Substitutions in a minibinder against very short patch repair endonuclease

The target is very short patch repair endonuclease.

Target sequence: MAKSSVNRKQRRSAAPDETPEALRSRTMRAVKSKDTGPEMIVRRFLHAAGLRYRLHDGRLPGKPDLVFPGRRVALFVHGCFWHQHPSCPAAARPKSSSDYWTRKLDGNVARDARHQDELKAAGWTVLVIWECDTRRPEMLAQLLMRLRT

Starting binder sequence: SKEEEKEELREFMEEVKEILMKAQKEDMNDFVDELKENPDVTDEDIQEVVEYFQDEMDVIKRDFDKFMKKLEKQ

The two are predicted to dock like this:
């Protein structure tokens, strides 16, 4: 029986004419992939903690990953490379094609800063949790404490 | 006091651990429920999913214990 990594959510639904055995194999691969994105880790944790939130509210600057309207909190779950986590090994930039990567990544950082400033000016509390911190108990605890106060 | 603050933090961290465990159990139940909708799924397939999530919960416990041990040294 061959096993491979596949993205879990899109691969768990039955495809037309997929055999029961093929569906089972695809489902088991999704379970074993360990490809749980940082956003999903945060969402599962906060849901299990009993918090209610909206996802990706397009009306807010930066389309925060999670929005807590009653608390007026906008939460971003940032990939370390794509959003350039300071002093993080996962944010190391490629040496080749430096002009392309400089423009792309610096542009992301500038856009993040602008959106977060706009949110703050509109009265929102902005929280960020980085990808590398989503599996650290102390960082999740800190996040929960901030959301409950 | 310093001892009271440490105990309050310990209690909060135990709550955080239980929340993480709850999240894993809920995710496990979702996968098991999906598998059971397929009539060709065996008890062995379900057990394999259960064991995967039990292993993930053991990792959470280990990571939590490492943090708490580090905290008590301070």

Every structure and every effect on binding here is computed from a model of the complex, not measured.

1. The first step substitutes I to H at position 19, in the binder's first helix. This form is predicted to perform far worse than the starting design. I19 rests against target F45, A48 and A49, whereas with H19 the model cannot place the binder reliably. A polar ring probably suits this hydrophobic patch poorly. The starting design remains the running best.

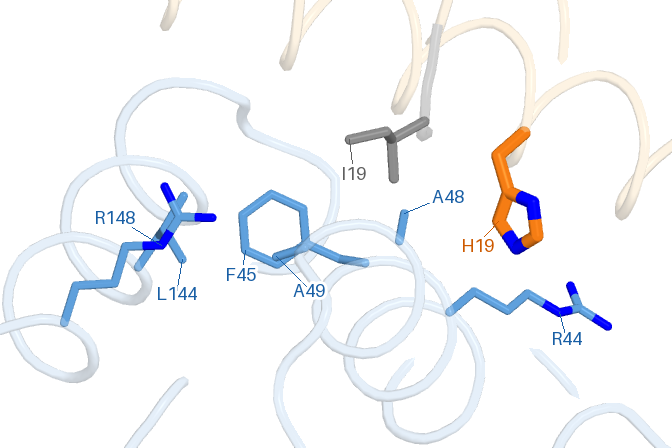
I to H at position 19 near target F45, A48 and A49, with the old side chain gray, the new one orange and target residues blue. In every panel, a dashed line is a polar contact in that particular model; the text goes by what most predictions agree on, which may be fewer bonds.

2. For L to Y at position 20 with E to Q at position 48, predicted binding is steady. In the first helix, Y20 keeps the leucine's contacts with target F45 and L140 and adds I41. In the second, Q48 only grazes target R24 and M28, where E48 lay against M28. The binder shifts, and its D27 gains a salt bridge to target K34. Gains and losses may cancel, and neither substitution is kept.

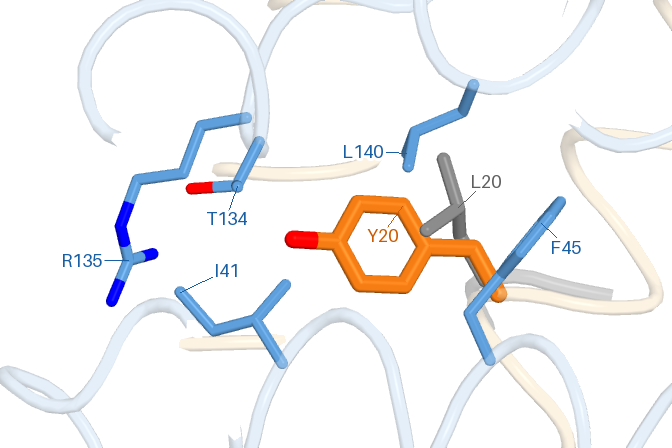
L to Y at position 20, with target I41, F45 and L140.

3. This step models L to M at position 20 with I to V at position 60, which appears to enhance binding. M20 retains target F45 and L140 and also reaches P137, while binder E56 gains a salt bridge to target R135. Position 60, in the second helix, has no lasting target contact with either residue. Flexible methionine may fit the hydrophobic surface more fully, though the two effects are not separated. This becomes the running best.

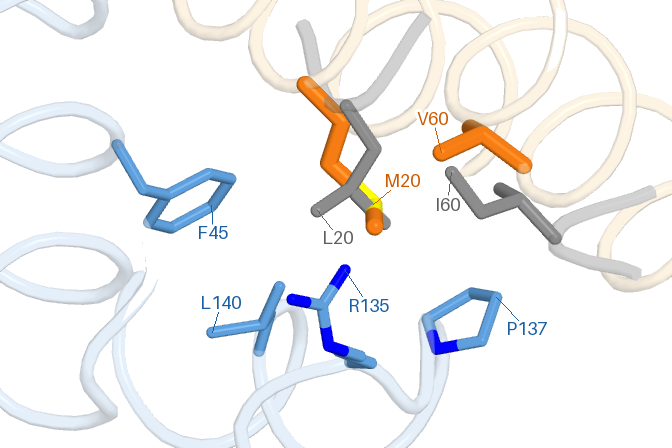
L to M at position 20 and I to V at position 60, with target F45, R135, P137 and L140.

4. The pair E to K at position 15 and Y to Q at position 52 greatly hurts predicted binding. In the first helix, E15 forms a salt bridge with target R148, which the positive K15 cannot replace. In the second, Y52 lies against target V31 and K32, while Q52 just brushes K32. The binder moves, losing the contact of its E48 with target M28 and the bridge from its E56 to target R135. Either substitution could be responsible, and both are dropped.

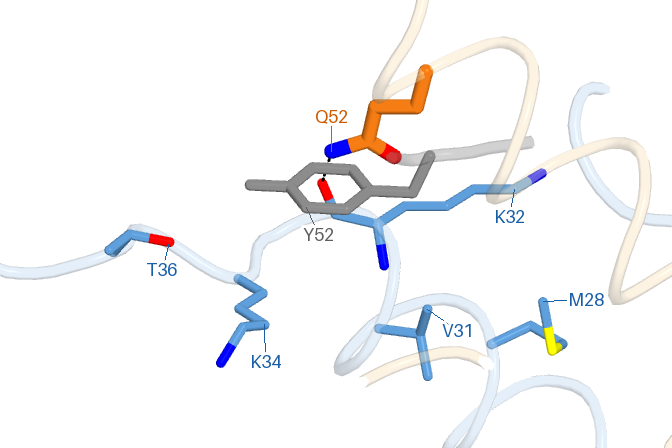
Y to Q at position 52, with target M28, V31 and K32.

5. As a variant of the running best, D to Q at position 45 is predicted to be about equally effective. D45, in the second helix, has no stable target contact in the running best, and the longer Q45 reaches target R24. However, binder E48 leaves target M28, and binder E56 loses its bridge to target R135 and sits near the like-charged target D35. These changes may offset the new contact. The running best stands.

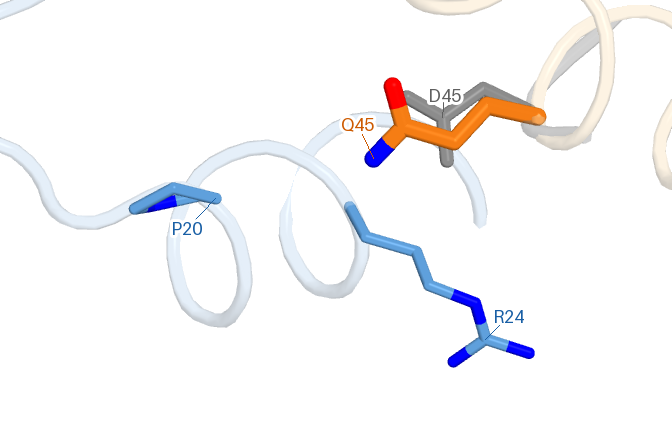
D to Q at position 45 near target P20 and R24, with the old binder laid onto the new pose.

6. With K to R at position 36, predicted binding worsens. This first-helix position keeps its positive charge, and neither side chain has a persistent contact with the target, so the contacts do not explain the loss. K36 stays.

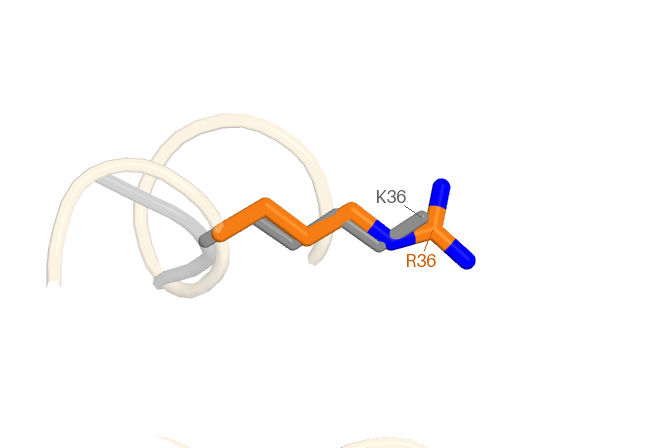
K to R at position 36, with the old binder laid onto the new pose and no target residue close enough to draw.

7. This step combines three second-helix substitutions: D to Q at position 45, E to S at position 48 and F to V at position 67. The resulting form is predicted to perform better than the running best. The binder shifts, and Q45 lies against target T27 and hydrogen-bonds to it, where D45 had no stable contact. S48 gives up the glutamate's salt bridge to target R24 and its packing on M28, only skimming both. V67 touches target P137 as well as the E138 that F67 contacted. Q45 alone makes no difference in step 5, so the gain seems to need one or both smaller side chains, perhaps to let the helix settle differently. All three carry forward.

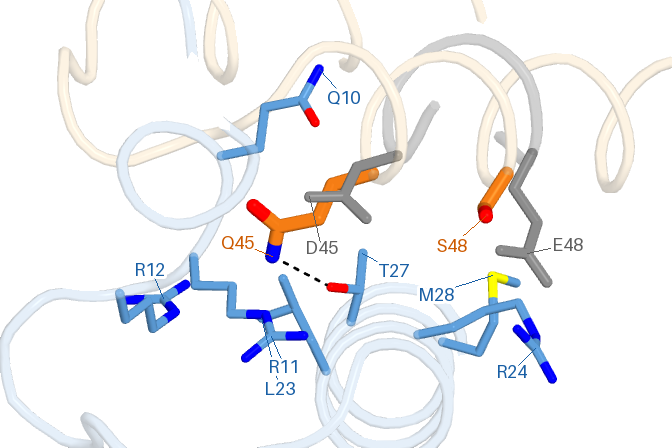
D to Q at position 45 and E to S at position 48, with target L23, R24, T27 and M28.

8. For Q to M at position 24, in the first helix, with N to D at position 38, in the loop, predicted binding is much lower. Neither position holds a target contact before or after. Elsewhere, binder V16 gains target L140, but binder M20 loses target P137, binder V67 loses target E138, and binder K22 loses its hydrogen bond to the backbone of target A48. The harm appears indirect, and the pair is discarded.

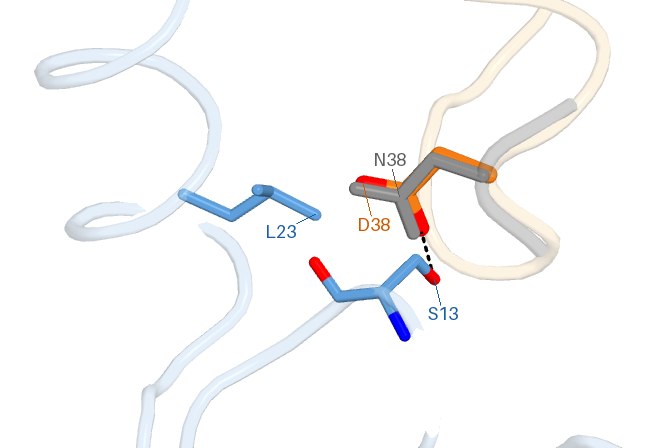
N to D at position 38 near target S13 and L23, with the old binder laid onto the new pose.

9. Modeled next is D to A at position 63, in the second helix, which appears to impair binding. Both side chains rest against target P137, so the contacts give no clear reason. Aspartate may offer more surface or a useful charge. D63 is retained.

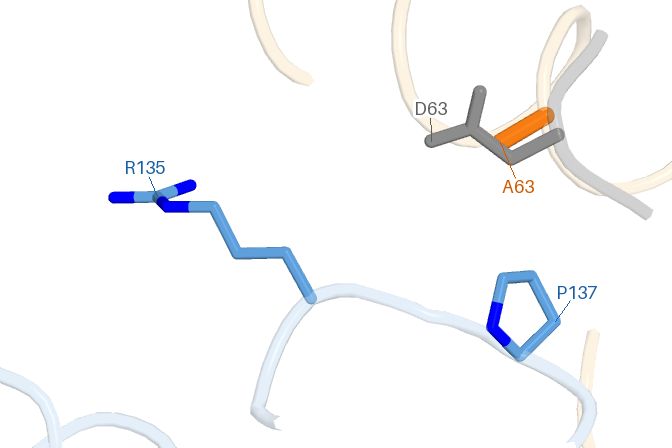
D to A at position 63, with target R135 and P137.

10. Together, M to W at position 20 and F to Y at position 31 hurt predicted binding. W20 keeps target F45 and L140 but loses P137. Y31, in the first helix, keeps target V31 and K34 and adds hydrogen bonds to the backbone of target A30 and V31. Binder V16 gains target L140 and binder T42 gains target R12 and S13, but binder K22 loses its bond to target A48. The larger side chains may displace the helix in a way the added contacts do not repay. Neither is kept.

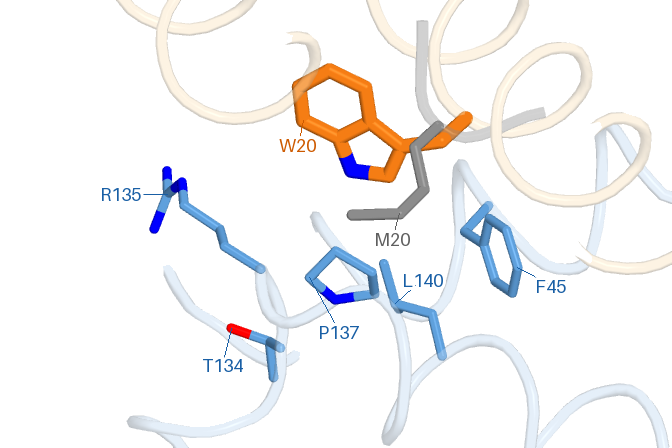
M to W at position 20, with target F45, P137 and L140.

11. The variant with I to L at position 19, E to D at position 34 and T to S at position 42 is predicted to be a weaker binder. L19 keeps target F45 and A49 but loses A48. In the first helix, the shorter D34 lacks the salt bridge that E34 makes to target K34. In the loop, S42 loses the threonine's faint touch on target R11. Each conservative change gives something up, so none can be singled out. The running best is unchanged.

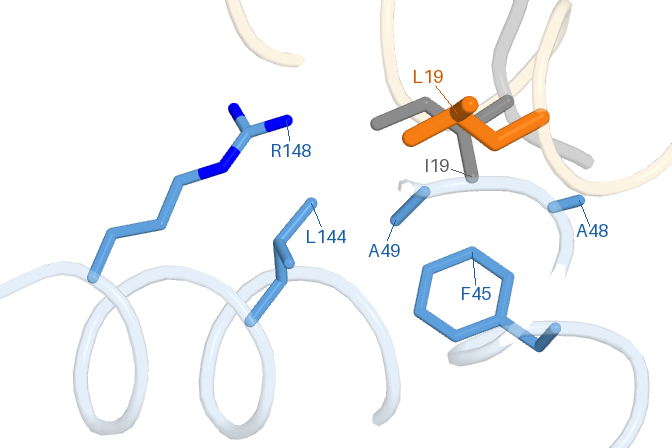
I to L at position 19, with target F45, A48 and A49.

12. With F to V at position 31, predicted binding improves. Binder F31 lies against target V31 and K34, while the new valine touches only target V31. The gain belongs to this substitution alone and comes without an added contact. A compact hydrophobic side chain may fit here more easily than a ring. This is the new running best.

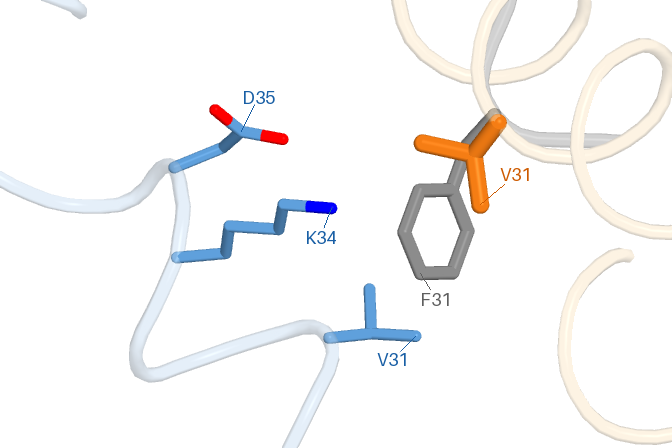
F to V at binder position 31, with target V31, K34 and D35.

13. The form with E to N at position 37 and P to K at position 39 is predicted to perform on a par with the running best. These positions, at the end of the first helix and in the loop, make no sustained target contact before or after, which may be why the changes in charge are tolerated. They are not carried forward.

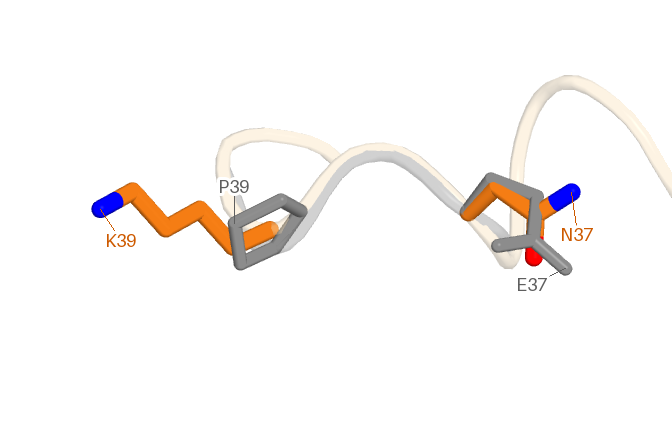
E to N at position 37 and P to K at position 39, with the old binder laid onto the new pose and no target residue within drawing range.

14. For E to P at position 26, V to I at position 31 and N to E at position 38, predicted binding is far lower. P26 loses the glutamate's light touch on target H47 and A48. I31 contacts target V31 as valine did, and E38 gains a salt bridge to target R26 where N38 had no contact. Binder K22 loses its bond to target A48. Proline inside the first helix is a plausible cause, since it disrupts helical hydrogen bonding, but it is not tested alone. All three are dropped.

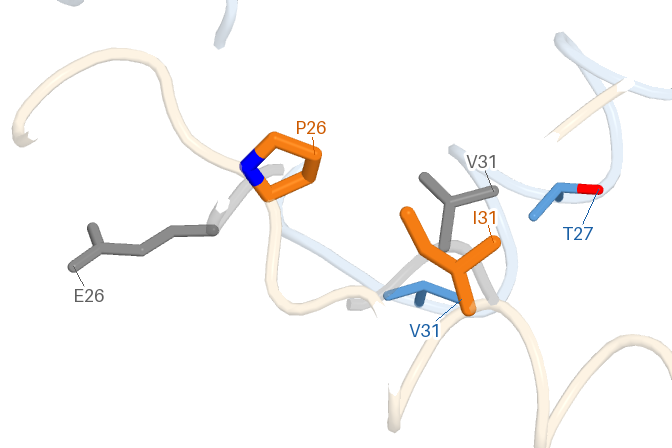
V to I at position 31 and E to P at position 26 near target T27 and V31, with the old binder laid onto the new pose.

15. Here the model has V to A at position 49, in the second helix, which appears to impair binding. V49 sits against target M28, whereas A49 only grazes target T27 and V31. Binder T42 picks up target R12 and S13, apparently without making up for the lost hydrophobic packing. V49 stays.

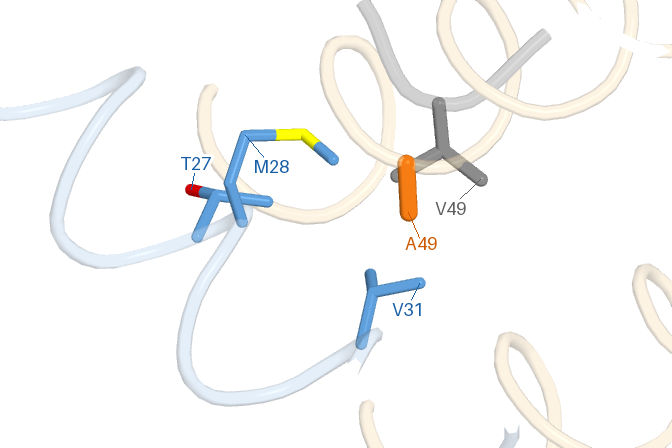
V to A at position 49, with target T27, M28 and V31.

16. Evaluated alone, I to L at position 19 hurts predicted binding. L19 touches the same target F45, A48 and A49 as I19, and binder D43 even gains a salt bridge to target R11, so the contacts do not account for the loss. Taken with steps 1 and 11, this suggests that the patch favors isoleucine's shape as well as its hydrophobicity. I19 is retained.

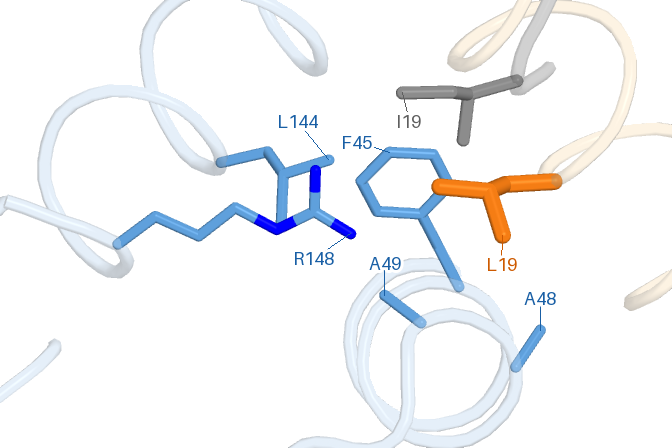
I to L at position 19, with target F45, A48, A49 and L144.

17. The variant with K to D at position 22 and Y to H at position 52 is predicted to be a much weaker binder. In the running best, K22 lies along target A48 and hydrogen-bonds to its backbone, while Y52 rests on target M28. The variant has no reliable modeled placement. Aspartate cannot donate lysine's hydrogen bond, and histidine offers less hydrophobic surface than tyrosine, so either or both may matter. Neither is kept.

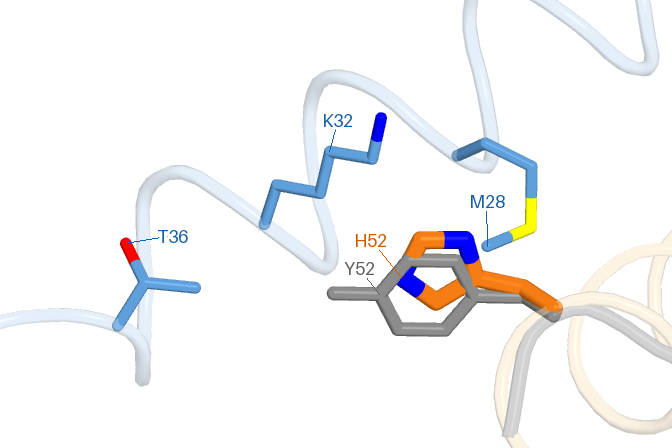
Y to H at position 52 near target M28, K32 and T36, with the variant laid onto the earlier design's pose.

18. With E to D at position 34 and E to D at position 56, predicted binding worsens. D34 preserves the salt bridge to target K34, and position 56, in the second helix, has no lasting contact with either residue. The contacts leave the loss unexplained, although aspartate generally stabilizes helices less well than glutamate. Both glutamates stay.

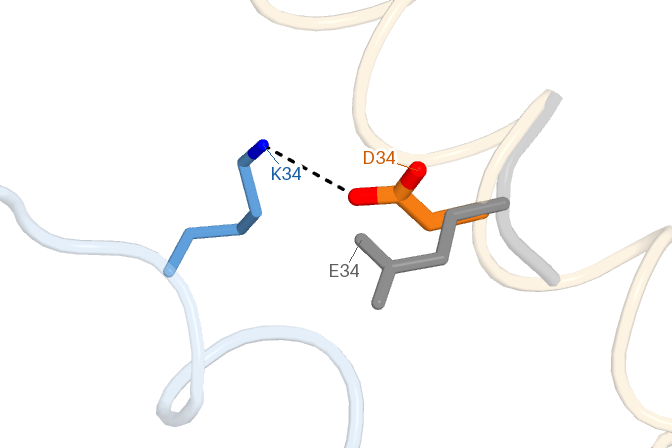
E to D at position 34 beside target K34, with the old binder laid onto the new pose.

The best design overall comes from step 12 and carries the substitutions from steps 3, 7 and 12: M20, V31, Q45, S48, V60 and V67. It is predicted to bind far better than the starting design, with a confidently modeled interface.

Final binder sequence: SKEEEKEELREFMEEVKEIMMKAQKEDMNDVVDELKENPDVTDEQIQSVVEYFQDEMDVVKRDFDKVMKKLEKQ

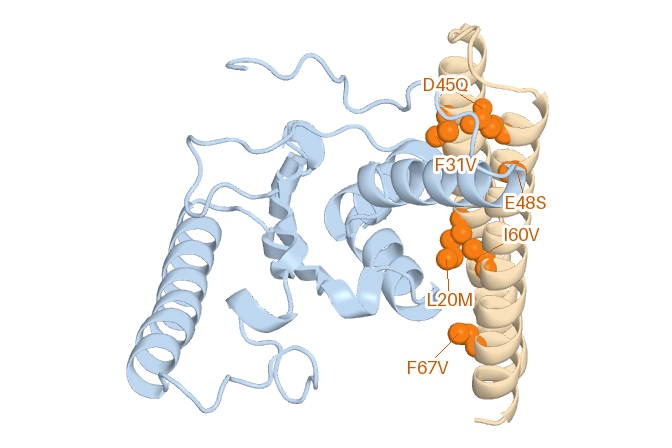
The whole final complex, with the target pale blue, the binder pale orange and side chains that differ from the start as orange spheres.

The predictions favor a hydrophobic face on the binder's first helix, with F12, M13, V16, I19 and M20 covering target F45, A48, A49, P137, L140, A141, L144 and M145. Position 19 does best with isoleucine, position 20 with methionine among the combinations tried, and position 31 with valine against target V31. Around this face, the favored design pairs binder E15, D27 and E34 with target R148, R44 and K34, respectively. Binder K22 bonds to the backbone of target A48, and every variant seen to lose that bond scores lower.

On the binder's second helix, the predictions favor hydrophobic V49 and Y52 against target M28, and D63 against target P137. Q45 bonding to target T27, a small S48 by target R24, and V67 by target P137 and E138 are favored as a set.

The predictions argue against histidine or leucine at binder position 19, alanine at 49 or 63, and arginine at 36. More tentatively, because these come only in combinations, they disfavor charge reversal at 15 or 22, proline at 26, tryptophan at 20, aspartate at 34 and smaller polar residues at 52. An added hydrogen bond or salt bridge does not by itself raise predicted binding to this target.